The starting design is a 67-residue minibinder of three helices, and it sits against a PqqD family protein from Streptomyces.

The target sequence is: MSVRDDRHRRPQRAWTRTGDPRHWQLIVQEHPVFGDDRLSLTARGVFAQITAVPVGEVFTASTLAAGTDDDVSVVQAGLAELETHGYLEEAAR

The starting binder sequence is: SNGYISKAEIEYYFREFFKAAREKDLKRLEELLKILEKRNREAKKSLPSLSGVIVLTKLMIEFLRAQ

Structure prediction before any mutation:
């Protein structure tokens, strides 16, 4: 472990989704994320899990994984994919 | 059975979800949820892709029931 590095005392990086917070009304047309072939199926599934987080609330890989009993490292990889392609942004630090 | 799910199977579930959601077909969404939950139990390990479709399906059912 890193001496004097306190990153373990905080959750992993916190995230919010980008775009219109009322995107739920558009789900019938399928959010662009679900057709983005750059994303793994895991990343698309993680985005789907994010839809249960209330608009404006911050989430982490740990909070999502706990809600579905998923592997935190796999959820984290999906979040990183989503951020890379512009579907998530880091919450204010 | 096993804890693997093919790309084709997951894509099928997403497609079925979006079709039923566009049609506002509550009965089909409820049937799909049962299929998904059964598949999730059979996997014997959690798969984030499958978990994601389950979350979407539950949310759409709740939304349509509140209409």
């Amino acid at each position: 472990m890193s001496v004097r590095d306190d990153r373990h005392r905080r959750p992993q990086r916190a995230w919010t989704r980008t775009g219109d917070p009322r995107h739920w009304q558009l789900i019938v047309q399928e959010h662009p994320v679900f057709g983005d072939d750059r994303l793994s199926l895991t990343a698309r599934g993680v985005f789907a899990q994010i839809t249960a987080v209330p608009v404006g609330e911050v989430f982490t890989a740990s909070t999502l994984a706990a809600g579905t009993d998923d592997d935190v490292s796999v959820v984290q990889a999906g979040l990183a994919e989503l951020e890379t392609h512009g579907y998530l942004e880091e919450a204010a630090r | 059975s096993n804890g693997y799910i093919s790309k084709a199977e997951i894509e099928y579930y997403f497609r079925e979800f979006f079709k039923a959601a566009r049609e506002k077909d509550l009965k089909r969404l409820e049937e799909l949820l049962k299929i998904l939950e059964k598949r999730n139990r059979e996997a014997k390990k959690s798969l984030p892709s499958l978990s994601g479709v389950i979350v979407l399906t539950k949310l759409m059912i709740e939304f349509l029931r509140a209409q």

Every structure and outcome here comes from a computed prediction, not a measurement, and real binding may differ.

The binder's first helix lies across target residues I27, E30, F34 and L41. Its third helix runs from the target's T68 and D70, past Q49 and A52, to W24, and the loop just before that helix also reaches D70. Each mutant is compared with the parent sequence, meaning the best design so far.

Binder S46, in that loop, hydrogen bonds to target D70. How is binding affected by S46K? Positively, the prediction says, and the mutation is kept. The lysine gives up the hydrogen bond and lies against target D69. A positive charge probably suits this acidic loop of the target.

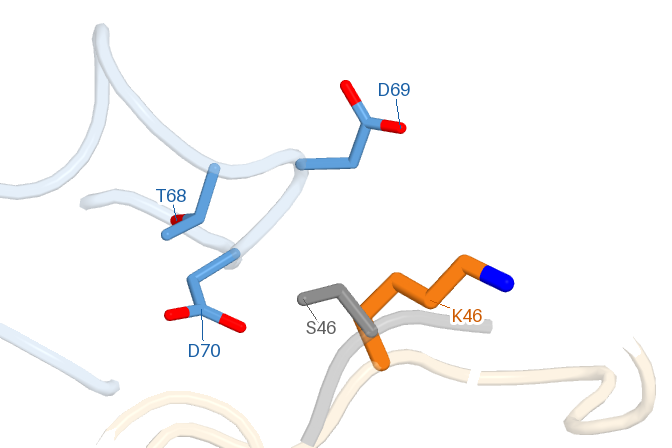
S46K near target T68, D69 and D70, with the old side chain gray, the new one orange and the target's residues blue. The close-ups each come from a single predicted structure, whose polar contacts are dashed; the text counts only contacts that most of the models share.

Binder N40, in the second helix, has no steady contact with the target. With N40K, does the binder become less sticky? No, it is predicted to become stickier, and the parent sequence is now N40K/S46K. K40 hydrogen bonds to the backbone of target T68, presumably thanks to its longer reach, and binder K46 now forms a salt bridge with target D69.

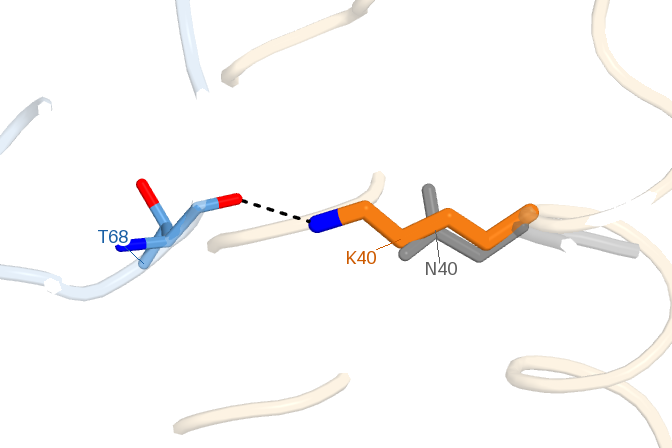
N40K beside target T68.

Binder A21, in the first helix, also lacks a steady partner. How would you characterise the impact of A21Q on the bound state? The modelled complex is greatly destabilised, so alanine stays. No reliable pose emerges, which leaves no contacts to explain why. Perhaps a polar amide is poorly accommodated here.

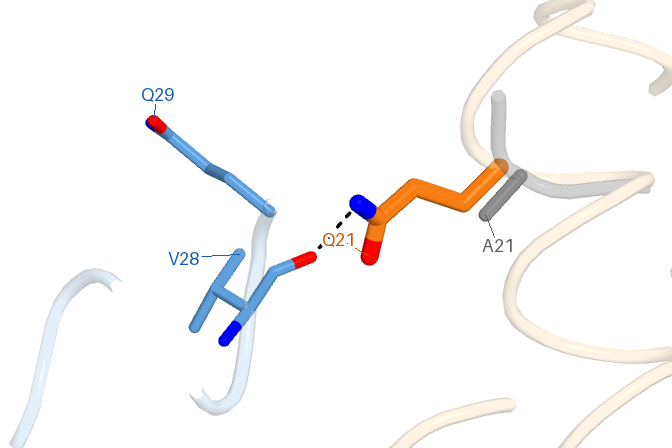
A21Q with target V28 and Q29.

Binder K7, early in the first helix, rests on target L41. What does K7D do to binding? It improves predicted binding, and joins the parent sequence. The aspartate still touches L41, while binder L56 gains target V28 and a salt bridge from binder R22 to target E30 is lost. These contacts offer no clear explanation, though aspartate often suits the start of a helix.

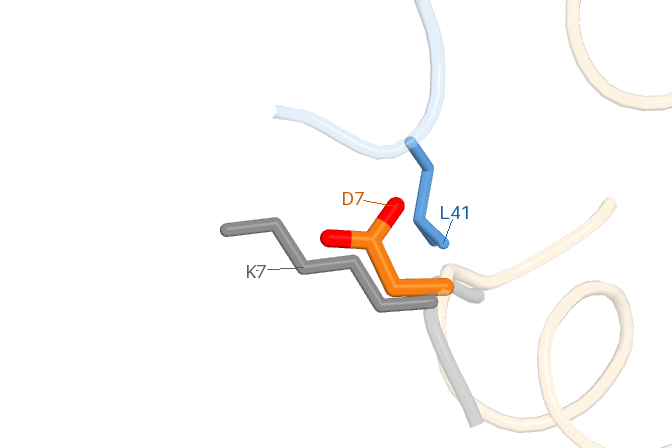
K7D next to target L41.

Binder I10, one turn along, also leans on target L41. Is the I10W mutant less sticky? Yes, it is predicted to be far less sticky, and is set aside. It cannot be placed on the target with confidence. The tryptophan ring may be too bulky for the space that isoleucine fills.

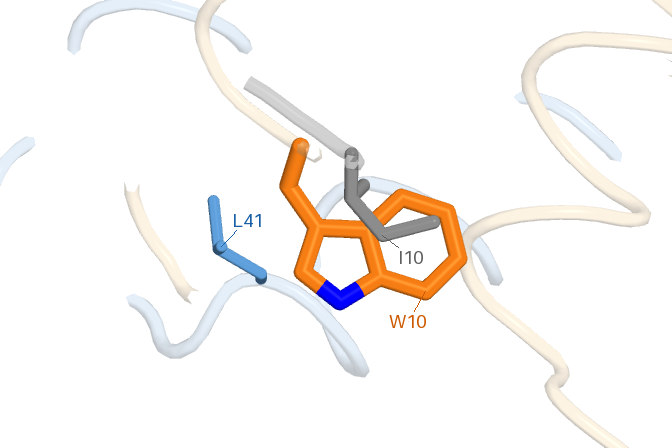
I10W next to target L41.

Binder M60, in the third helix, touches target Q29 in the current parent sequence. What is the impact of M60F on the bound state? Its computed stability is about the same, and methionine stays. The ring meets target V28, while binder L56 loses that same partner, so the mutation may simply trade contacts.

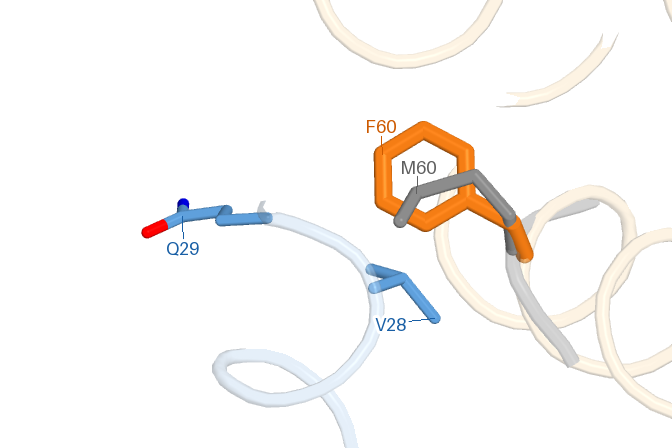
M60F with target V28 and Q29.

Binder F63, a turn further on, now lies against target L26. How is binding affected by F63R? It isn't, really, in the prediction, and the parent sequence stands. Arginine finds no lasting partner on the target, which suggests that the ring's contact contributes little.

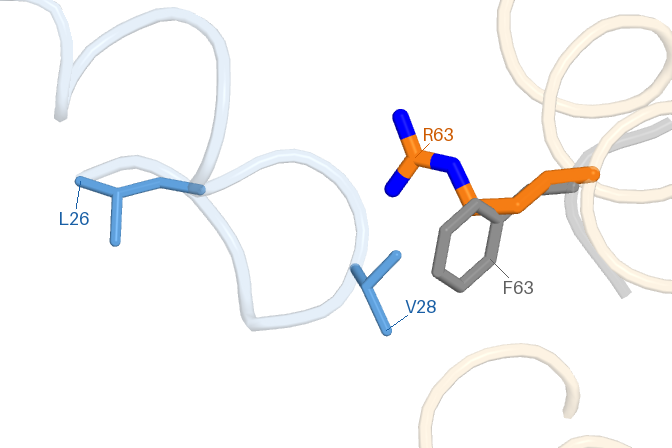
F63R with target L26 and V28.

Binder K46 lies along target D69 and D70, forming a salt bridge with the former. Does K46R make the binder less sticky? No, it is expected to be about equally sticky, and lysine is retained. Arginine keeps the bridge to D69, so the charge seems to matter more than which side chain carries it.

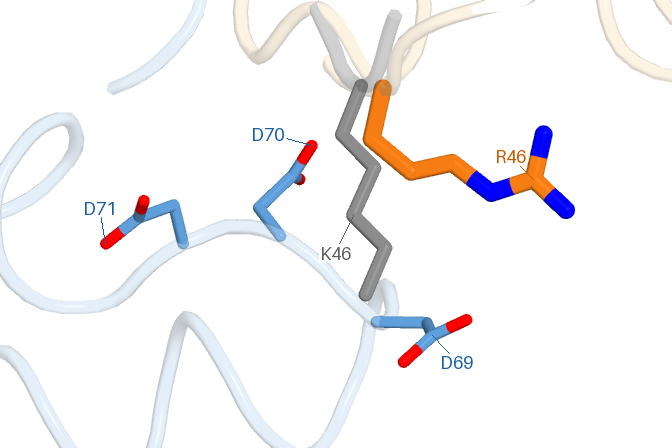
K46R beside target D69, D70 and D71.

Binder P48, at the start of the third helix, nestles among target T42, D70, V74 and V75, and its backbone hydrogen bonds to target Q49. What does P48F do to the bound state? It severely destabilises the modelled complex, and is not kept. No dependable binding arrangement appears. A large ring probably cannot fit this hollow, and proline may also help to shape the start of the helix.

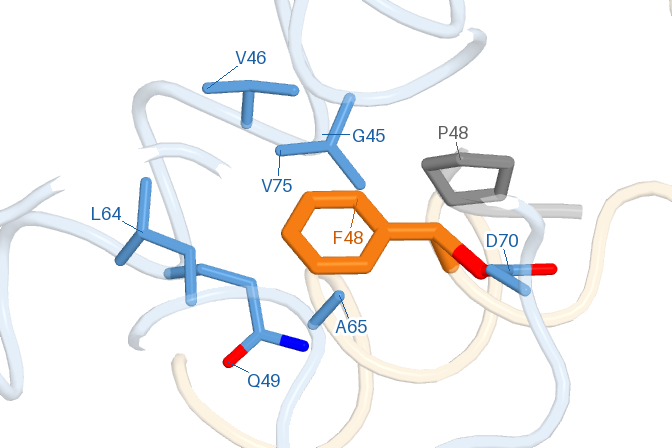
P48F among target G45, V46, Q49, D70 and V75.

Return to binder M60, resting against target Q29. How does binding respond to M60K? Predicted binding hardly moves, and the parent sequence is unchanged. Lysine only grazes Q29. The position may be exposed enough for a charge to stay in water.

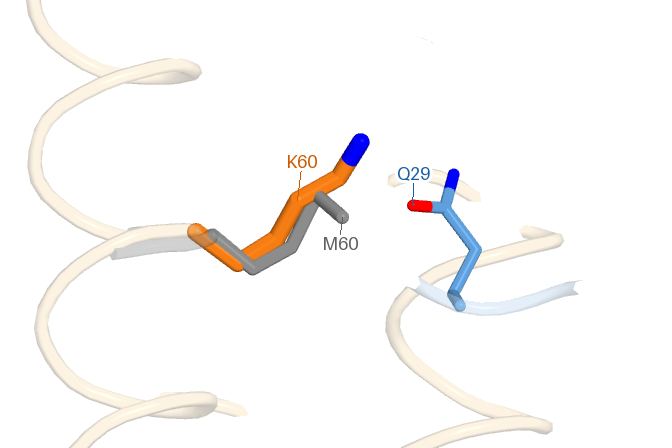
M60K beside target Q29.

Consider binder P48 again, in its hollow by target T42, D70, V74 and V75. With P48E, does the binder become less sticky? Yes, far less sticky by prediction, so proline remains. The mutant has no trustworthy pose. Repulsion from target D70 could contribute, but since uncharged phenylalanine also fares badly, the likelier common cause is the loss of proline's compact, rigid shape.

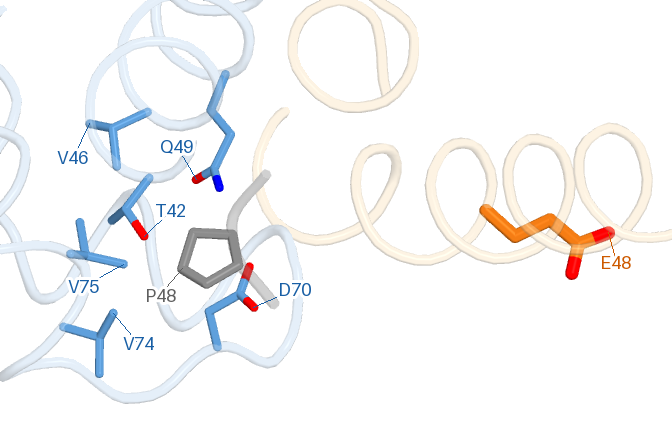
P48E laid onto the earlier design's pose, with target T42, Q49, D70, V74 and V75.

Binder F18, in the first helix, presses against target V28, Q29 and F34. How would you describe the effect of F18W on the bound state? The computed stability is essentially unaltered, and phenylalanine stays. Tryptophan holds on to target Q29 and F34 and exchanges V28 for E30. Either aromatic ring appears able to cover this patch.

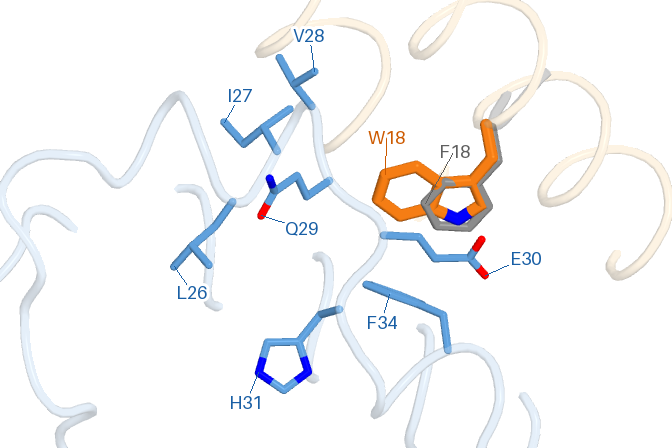
F18W with target V28, Q29, E30 and F34.

Binder A21 now just brushes target Q29. How is binding affected by A21L? Scarcely at all, as modelled, and the mutation is not carried forward. Leucine makes fuller contact with Q29 to no evident benefit. Since a larger side chain is tolerated, glutamine's trouble here more likely comes from polarity than from size.

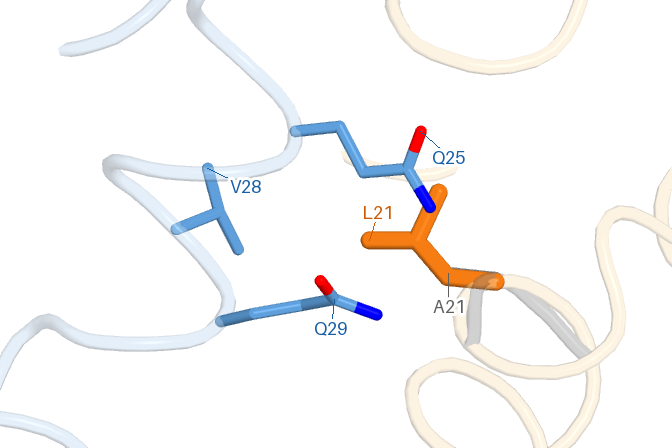
A21L with target Q25, V28 and Q29.

Binder K40 hydrogen bonds to the backbone of target T68. Is the K40S mutant less sticky? Yes, it is predicted to be, so lysine stays. Serine makes no steady contact, and the salt bridge between binder K46 and target D69 disappears as well. Like asparagine, serine is probably too short to span the gap.

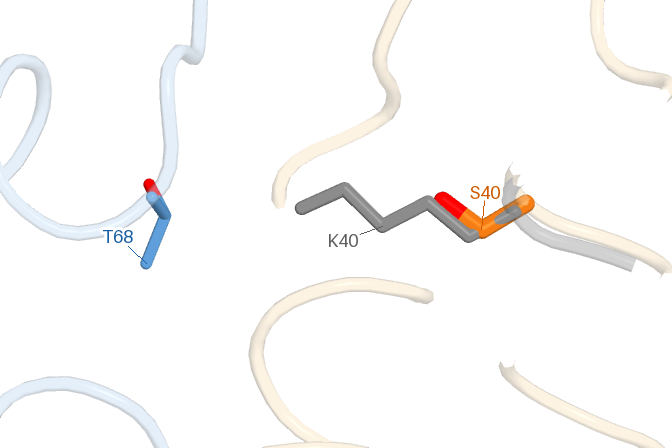
K40S beside target T68.

Binder M60 still lies against target Q29. What impact does M60L have on the bound state? The modelled complex is about as stable as before, and the parent sequence stands. Leucine makes only a glancing contact with target W24. With aromatic, charged and aliphatic replacements all tolerated, this position seems to carry little of the interface.

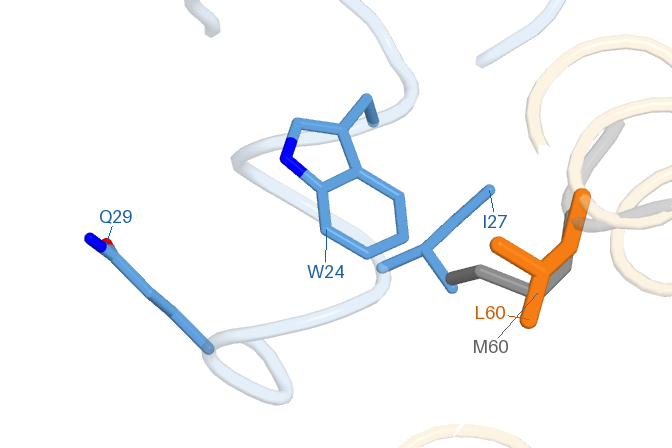
M60L with target W24, I27 and Q29.

Binder S51, in the third helix, touches target T68 and hydrogen bonds to target D70. How is binding affected by S51H? Negatively, according to the prediction, and serine is kept. Histidine still meets T68 but loses the bond to D70, and binder K40 loses its bond to the T68 backbone. The small hydroxyl probably fits where a ring disturbs its neighbours.

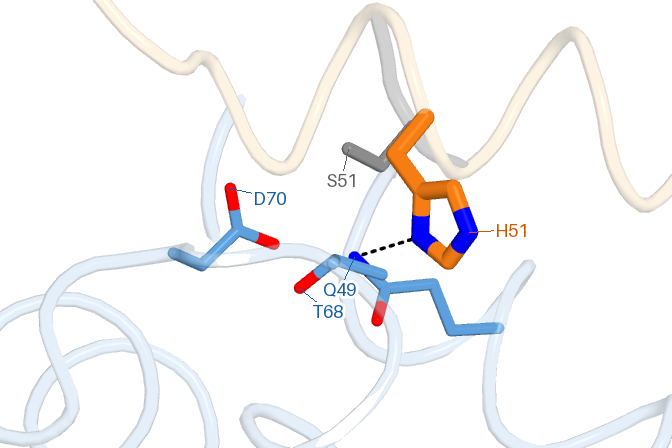
S51H with target Q49, T68 and D70.

Binder F18 covers target V28, Q29 and F34. With F18Q, does the binder become less sticky? Yes, its predicted grip weakens, and the mutation is dropped. Glutamine hydrogen bonds to the backbone of Q29 but leaves V28 and F34. Given that tryptophan is tolerated, this patch seems to need a broad nonpolar surface more than a hydrogen bond.

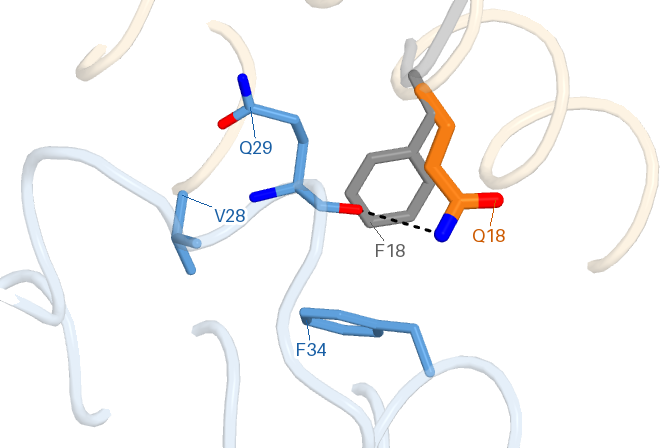
F18Q with target V28, Q29 and F34.

The best design of the series is K7D/N40K/S46K, which is predicted to bind far better than the start and has a confidently modelled interface.

Its sequence is: SNGYISDAEIEYYFREFFKAAREKDLKRLEELLKILEKRKREAKKKLPSLSGVIVLTKLMIEFLRAQ

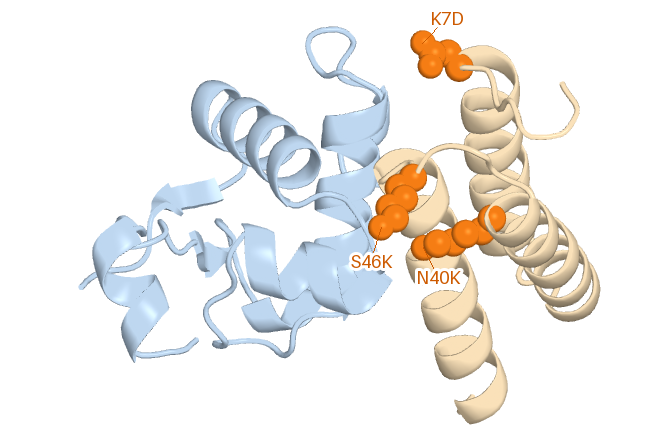
The whole final complex, with the target pale blue, the binder pale orange and the side chains of K7D/N40K/S46K as orange spheres.

So what does this target want from a binder? Around the target's T68, D69 and D70, the predictions favour a positive side chain at binder position 46, a long hydrogen bond donor such as lysine at 40, and a small serine at 51. They favour proline at binder position 48, in the hollow by target V74 and V75. Along the binder's first helix, they favour an aromatic ring at 18 over target F34, and isoleucine at 10 and aspartate at 7 by target L41, though the reason for the aspartate is uncertain.

Binder positions 60 and 63 tolerate the replacements tried, while contacting residues such as F14, V55, L56 and L59 remain untested. The predictions argue against a bulky ring at binder position 10 or 51, glutamine at 18 or 21, a short side chain at 40, and giving up the proline at 48.